# Nanobody mutations against a bacterial sensory transduction regulator

The target is a bacterial sensory transduction regulator family protein, possibly a single domain of it. The site consists mostly of β-strands, with adjoining loops and one helix contributing.

Target: MHFEQIRTHLTRAGFHLTVHDENVICIELSLEQGTRHQAIFLSELEDDDGRPFVRVSTAIAPTTGLDARRALAFNWESHVGYLAIGDLDGVPYLQLCENRPAETLDAAELQRLVMEIGGVGDRMERVLSADGDLL

Starting nanobody: QVQLVESGGGLVQAGGSLRLSCAASGISVLANAMAWYRQDPGKQRALVARILFGNYTQYDDSVKGRFTISRDNAKNTVHLQMNSLKPEDTAVYYCNAKLYLSTPEYWGQGTQVTVSS

Predicted structure:
Amino acid sequence: MHFEQIRTHLTRAGFHLTVHDENVICIELSLEQGTRHQAIFLSELEDDDGRPFVRVSTAIAPTTGLDARRALAFNWESHVGYLAIGDLDGVPYLQLCENRPAETLDAAELQRLVMEIGGVGDRMERVLSADGDLL
Amino acid sequence: QVQLVESGGGLVQAGGSLRLSCAASGISVLANAMAWYRQDPGKQRALVARILFGNYTQYDDSVKGRFTISRDNAKNTVHLQMNSLKPEDTAVYYCNAKLYLSTPEYWGQGTQVTVSS
């Protein structure tokens, strides 16, 4: 799927998209009957051969107090989603991410990934913000 | 078209309170780092408060404990609750939005806050 087709498919599927640049789409998920919101980012990437990829990601928390060993252990056990550190506006954040080759990604798998990253990400965010324990 | 519209400024006596509001359109306050800056005459704008992804906040040391930044995702609005105001808080206050993972940055037109002795 080309990145422009992704925008069209997500809009047709009823996701709320916000304006971002040509290589980034932001989705706002409404959770718990509208009482919680999660921003999901879809980024267009390329590998070393110019092959297009899509990264689905959401930010969890700033990395202060992060236990990196526990984050790596999570990645080993994870079915969908890996934890990484990425900057948001100069602040290093723990992010939940998943990558797919764009050429083989269909609309059903894309929607499933968005919902899974959003659900797991929201759950992690609640745990970390409520008690301050990372992982 | 992106627009940030500030409101809630005005004249208040020292020790008083004001609540600034920033209504956003064309962007989401959830998907942006949202901030309040102040500008004194002849100076560059200075960060007052910032709200990041997951509602993590940053404050200038001079306003910690007195000012609170928040956002209402349902109304697409950011607020600055300003308590225990001092004459030195007098400035034009600007709403700012910076897109996550992107370059564009947006500013409102500003709202005047004046704190009298």

Every structure and binding change here is computed from predicted interfaces, not measured. Numbering runs sequentially along each chain, without an antibody scheme. Each mutant is built on and compared with the current lead, initially the starting nanobody.

## CDR2 and the target's H20 loop

F53L shrinks a CDR2 residue that lies against target A39, F41, A59, L88 and Y93 and forms a backbone hydrogen bond to Y93. Predicted affinity is about the same, so the current lead stays. Leucine keeps the hydrogen bond and the A59 contact, suggesting that the ring's other contacts add little here.

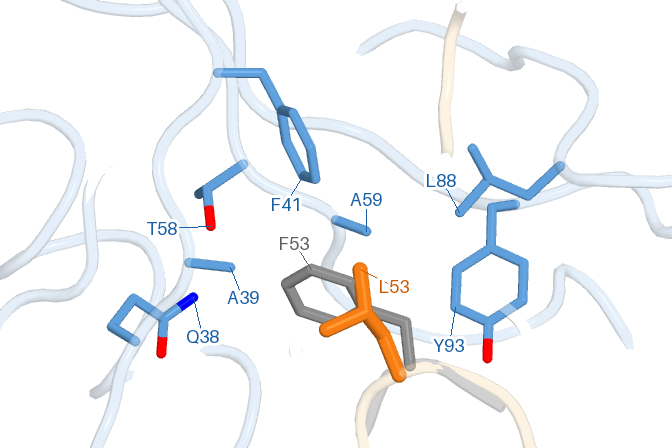
F53L near target F41, A59, L88 and Y93, with the old side chain gray, the new one orange and target residues blue. Throughout, dashed lines are the polar contacts of just the one model drawn; only those that persist from model to model count as bonds in the text.

G54S+L99S changes a CDR2 glycine with no stable target contact and a CDR3 leucine resting on target H20. The pair comes out behind in the prediction. The complex cannot be modelled reliably, so contacts offer no explanation, and either mutation could be responsible.

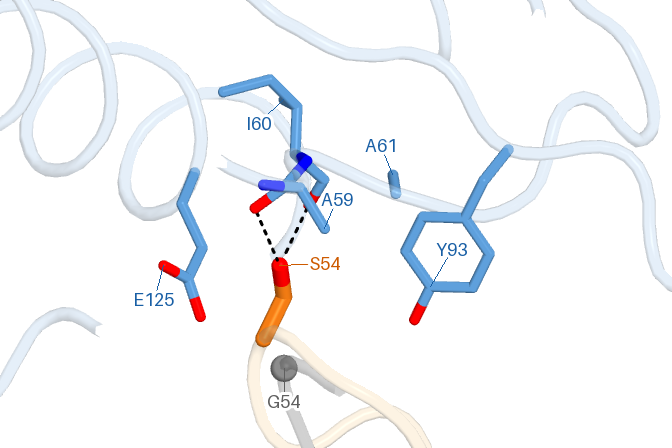
G54S beside target A59, I60 and E125.

G54D+L99F puts an acid at the same glycine and an aromatic ring where leucine meets target H20. Predicted binding is weaker. Again there is no dependable geometry, and the effects of charge and bulk cannot be separated.

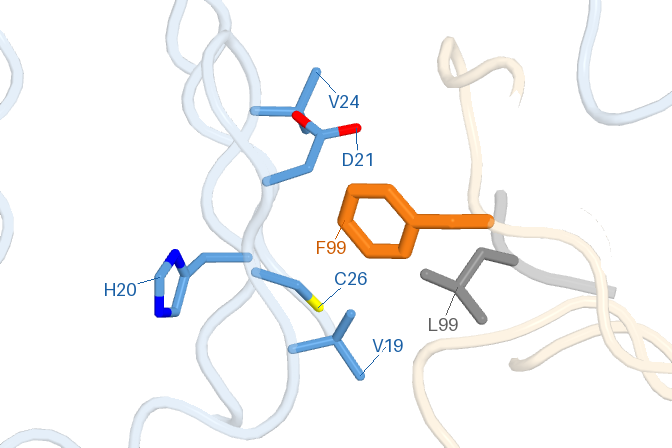
L99F with target V19, H20 and D21.

## The patch around target F41 and L88

L101F enlarges a CDR3 side chain touching target F41 and L88. Predicted affinity increases greatly, and this mutant becomes the current lead. Phenylalanine keeps both partners, and its broad ring probably covers this hydrophobic surface more fully. Elsewhere, binder G26 and I27 reach target H20, and binder R50 gains a hydrogen bond to the target D89 backbone, while binder F53 leaves target A39.

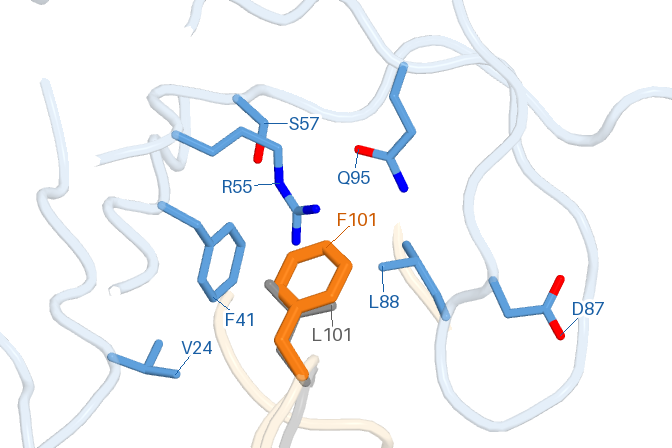
L101F among target F41, R55 and L88.

F53L is now tested alongside F101, where the old ring touches target A59, Y93 and E125. This mutant comes out behind in the prediction. Leucine keeps the backbone bond to target Y93 but lies against F41 and L88, and binder G26 loses its bond to target H20. The value of the ring seems to depend on the surrounding sequence.

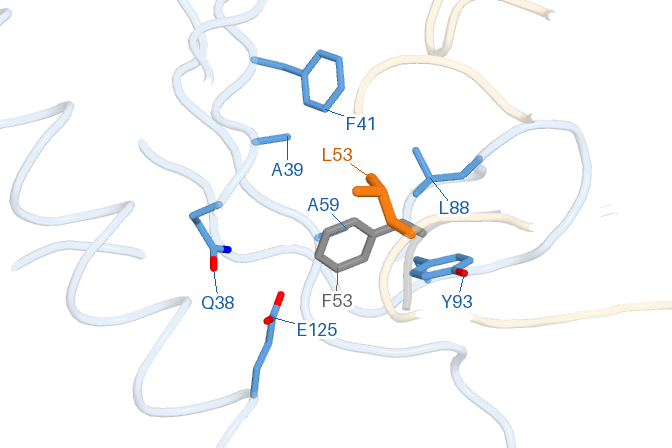
F53L with target F41, L88, Y93 and E125.

## Polar contacts around the patch

R50M+T103R replaces a CDR2 arginine that holds target D89 through a salt bridge and a bond to its backbone, plus a CDR3 threonine with no lasting contact. Predicted binding is much weaker, with no reliable placement of the nanobody. Methionine cannot form the salt bridge, which is a plausible cause, but the new arginine could also contribute.

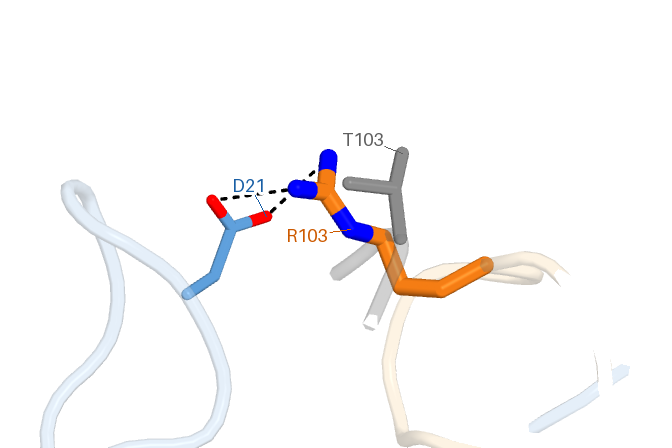
T103R beside target D21.

L99S alone replaces a leucine that only grazes target D21 in the current lead. Predicted affinity decreases sharply. Serine hydrogen-bonds to target H20, but binder G26 and I27 lose that histidine, and binder L52 loses target L88. Binder F53 gains packing, apparently without compensating. The cost may come from a wider shift of the loops, since the leucine itself touched so little.

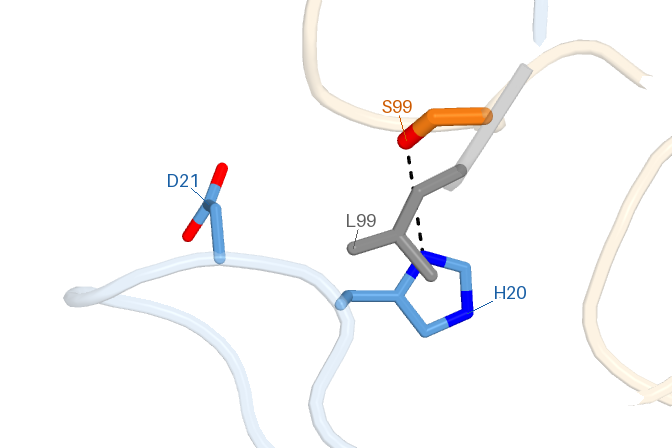
L99S next to target H20 and D21.

G54H adds a side chain at the CDR2 glycine, which still has no consistent partner. The prediction is essentially level, and the mutation is not kept. Histidine bonds to the target A59 backbone and touches I60 and E125. Meanwhile, binder F53 trades packing on target Y93 and E125 for Q38 and A39, and binder G26 loses its bond to target H20. Gains and losses may cancel.

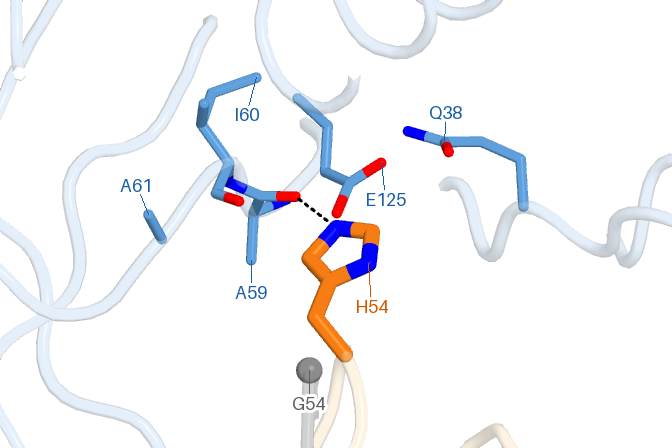
G54H near target A59, I60 and E125.

## CDR3 and CDR2 on the target's strands

Y100N removes a CDR3 ring that sits against target F41 and L88. It comes out far behind in the prediction, and no trustworthy bound structure emerges. A small polar amide is probably a poor substitute for tyrosine on this nonpolar surface.

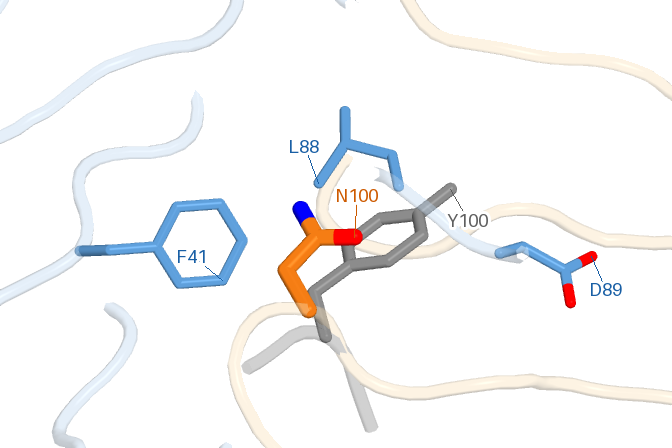
Y100N with target F41, L88 and D89.

F53L+Q58V changes two CDR2 residues: the ring touching target A59, Y93 and E125, and a glutamine that just brushes target V91. Predicted binding is stronger, so both mutations join L101F in the current lead. Binder L53 contacts target L88 and keeps its backbone bond to Y93, while V58 has no persistent contact. The target H20 and D89 backbone contacts that arrived with L101F disappear.

Because F53L alone is unfavorable on the same background, Q58V appears to make the difference, independently or together with the leucine. The contacts do not show how.

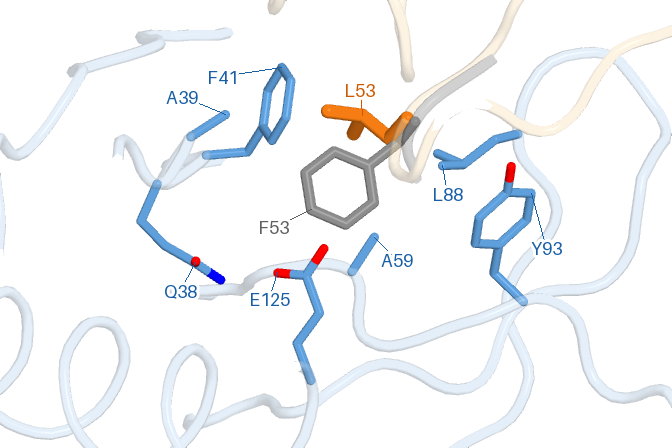
F53L, from F53L+Q58V, among target A59, L88, Y93 and E125.

## CDR3 between target D21 and L88

S102L replaces a serine that hydrogen-bonds to target D21. Predicted affinity decreases steeply, and the bound arrangement is uncertain. A likely reason is that leucine removes a hydrogen-bond donor and puts nonpolar bulk beside a carboxylate.

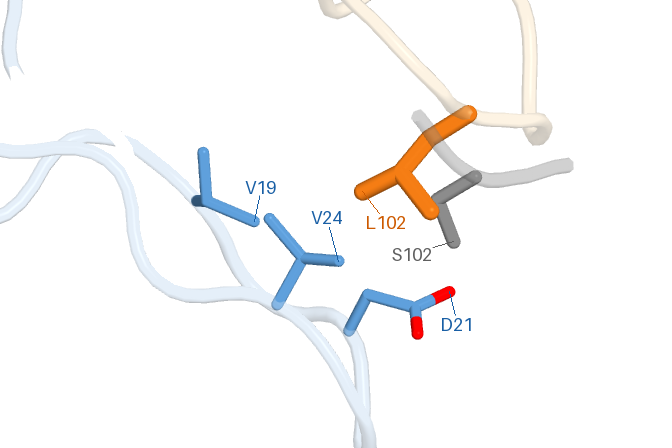
S102L near target V19, D21 and V24.

S102F exchanges that same partner of target D21 for an aromatic ring. This mutant lands far behind in the prediction, also without a reliable structure. Together, the two substitutions suggest a need for small size, a hydroxyl or both.

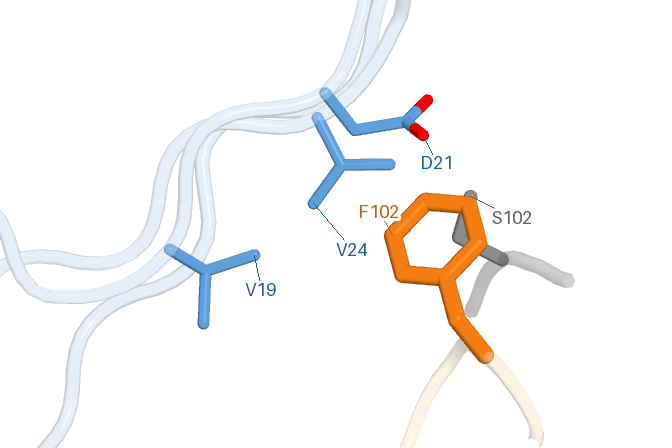
S102F near target V19, D21 and V24.

Y100S puts a short alcohol in place of the tyrosine covering target F41 and L88. Predicted binding is far weaker. New contacts cannot be assigned, but serine, like asparagine, probably lacks the reach and surface to replace tyrosine.

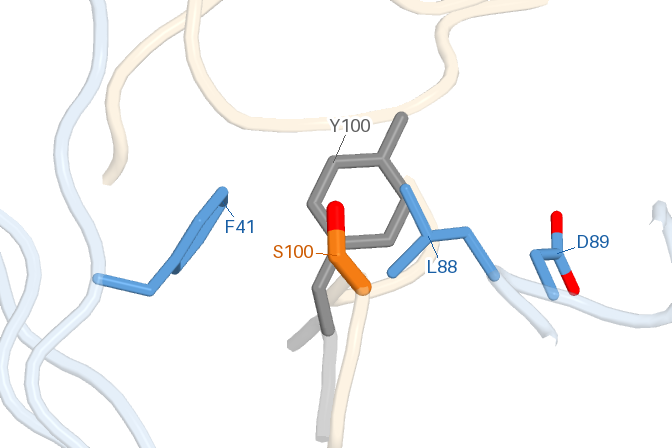
Y100S beside target F41, L88 and D89.

F101R introduces a positive charge at the neighboring ring, which also rests on target F41 and L88. The result is a large decrease in predicted affinity, with no credible binding geometry. Both leucine and phenylalanine pack here, so burying a charge is the likely problem. Nearby target R55 might add repulsion.

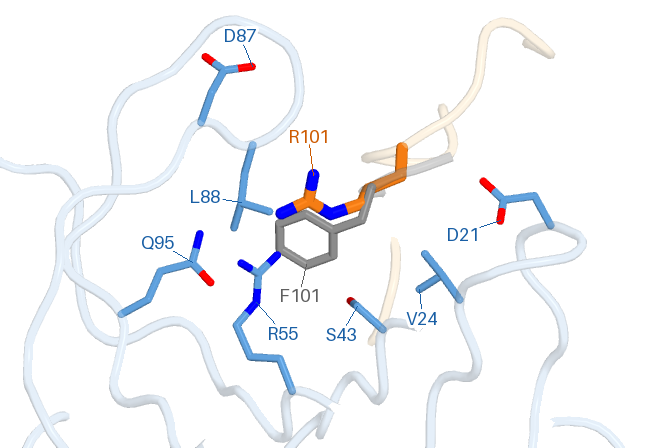
F101R among target R55, D87 and L88.

## CDR2 near target I60 and E125

G54H is tested again, with L53 and V58 present and the glycine still lacking a regular contact. It comes out ahead in the prediction and enters the current lead. Histidine hydrogen-bonds to the backbones of target A59 and I60 and to E125, while packing against I60 and E125. Its ring can both donate and accept hydrogen bonds, which suits this polar edge. No contacts are lost elsewhere this time, perhaps because binder L53 accommodates it more easily than F53 does.

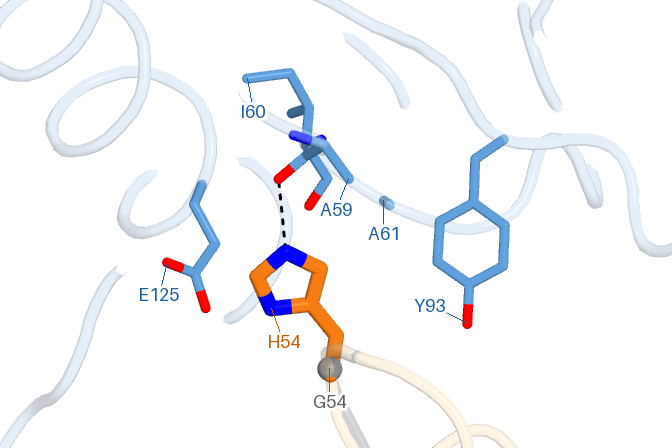
G54H with target A59, I60, Y93 and E125.

## Both loops, from target D21 to Y93

Y100F removes only the hydroxyl from the tyrosine on target F41 and L88. Predicted binding becomes much weaker. The ring retains both partners, binder L99 loses target D21, and binder I27 and L53 gain contacts with target V19 and Y93, respectively. The hydroxyl therefore seems important, although no target hydrogen bond is identified for it and the contacts do not explain so large a loss.

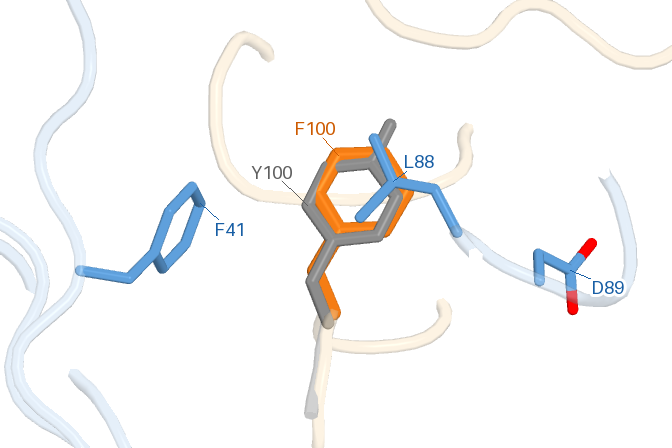
Y100F against target F41, L88 and D89.

L99S+T103G changes a leucine now touching target V19 and D21 and a threonine with no settled partner. Predicted affinity hardly moves, and the current lead is unchanged. Both the serine and the glycine backbone hydrogen-bond to target D21, while packing around target F41, L88 and D89 rearranges. Glycine may let CDR3 compensate for the missing leucine, but the background also differs from the one used for L99S alone.

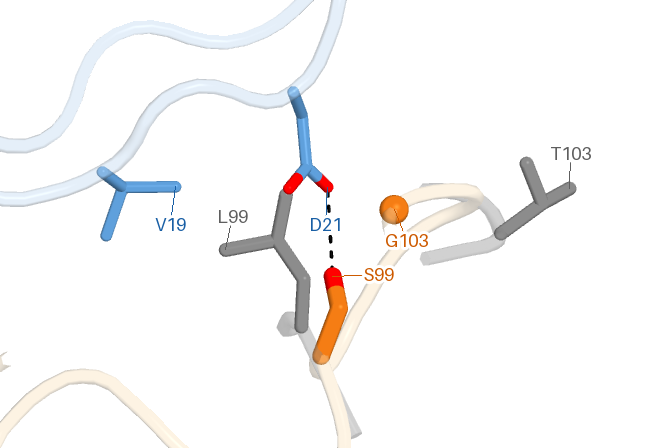
L99S+T103G beside target V19 and D21.

L52I moves the branch point of a CDR2 side chain lying against target V91 and Y93. Predicted affinity decreases. Isoleucine keeps both contacts, but binder H54 swaps its bond to the target I60 backbone for one to Y93, and binder L30 loses target H37 and Q38. Branching closer to the backbone may nudge the neighboring residues out of position.

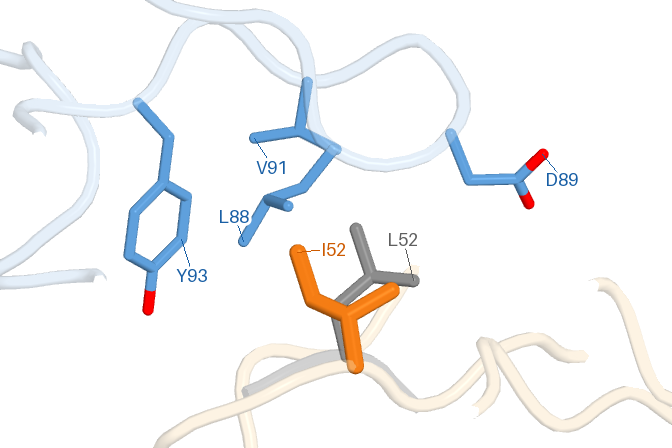
L52I with target L88, V91 and Y93.

## The interface as a whole

The best design carries F53L+G54H+Q58V+L101F and comes out far ahead of the start in the prediction, with a confidently modelled interface.

Final nanobody: QVQLVESGGGLVQAGGSLRLSCAASGISVLANAMAWYRQDPGKQRALVARILLHNYTVYDDSVKGRFTISRDNAKNTVHLQMNSLKPEDTAVYYCNAKLYFSTPEYWGQGTQVTVSS

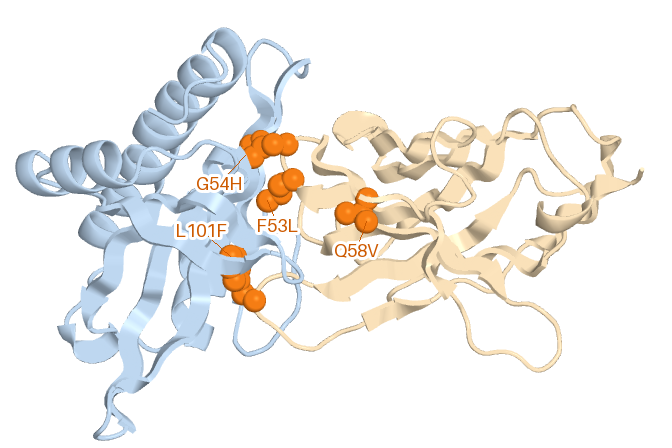
The final complex, with the target pale blue, the nanobody pale orange and side chains that differ from the start as orange spheres.

The predictions favor two CDR3 aromatics on target F41 and L88: specifically tyrosine at binder position 100, and phenylalanine at 101. Beside them, binder S102 supplies a small hydrogen-bond donor for target D21. In CDR2, they favor leucine at 52 against target V91 and Y93, and histidine at 54 for target A59, I60 and E125 when binder L53 and V58 accompany it.

The modelled interface also retains salt bridges from binder R50 and K98 to target D89, and CDR1 contacts around target C26 and E28, although none of these is tested individually. The predictions argue against replacing binder Y100, placing arginine at 101, adding hydrophobic bulk at 102 or using isoleucine at 52. Results at binder positions 53, 54 and 99 vary with the accompanying mutations, so those positions are worth reassessing whenever the surrounding sequence changes.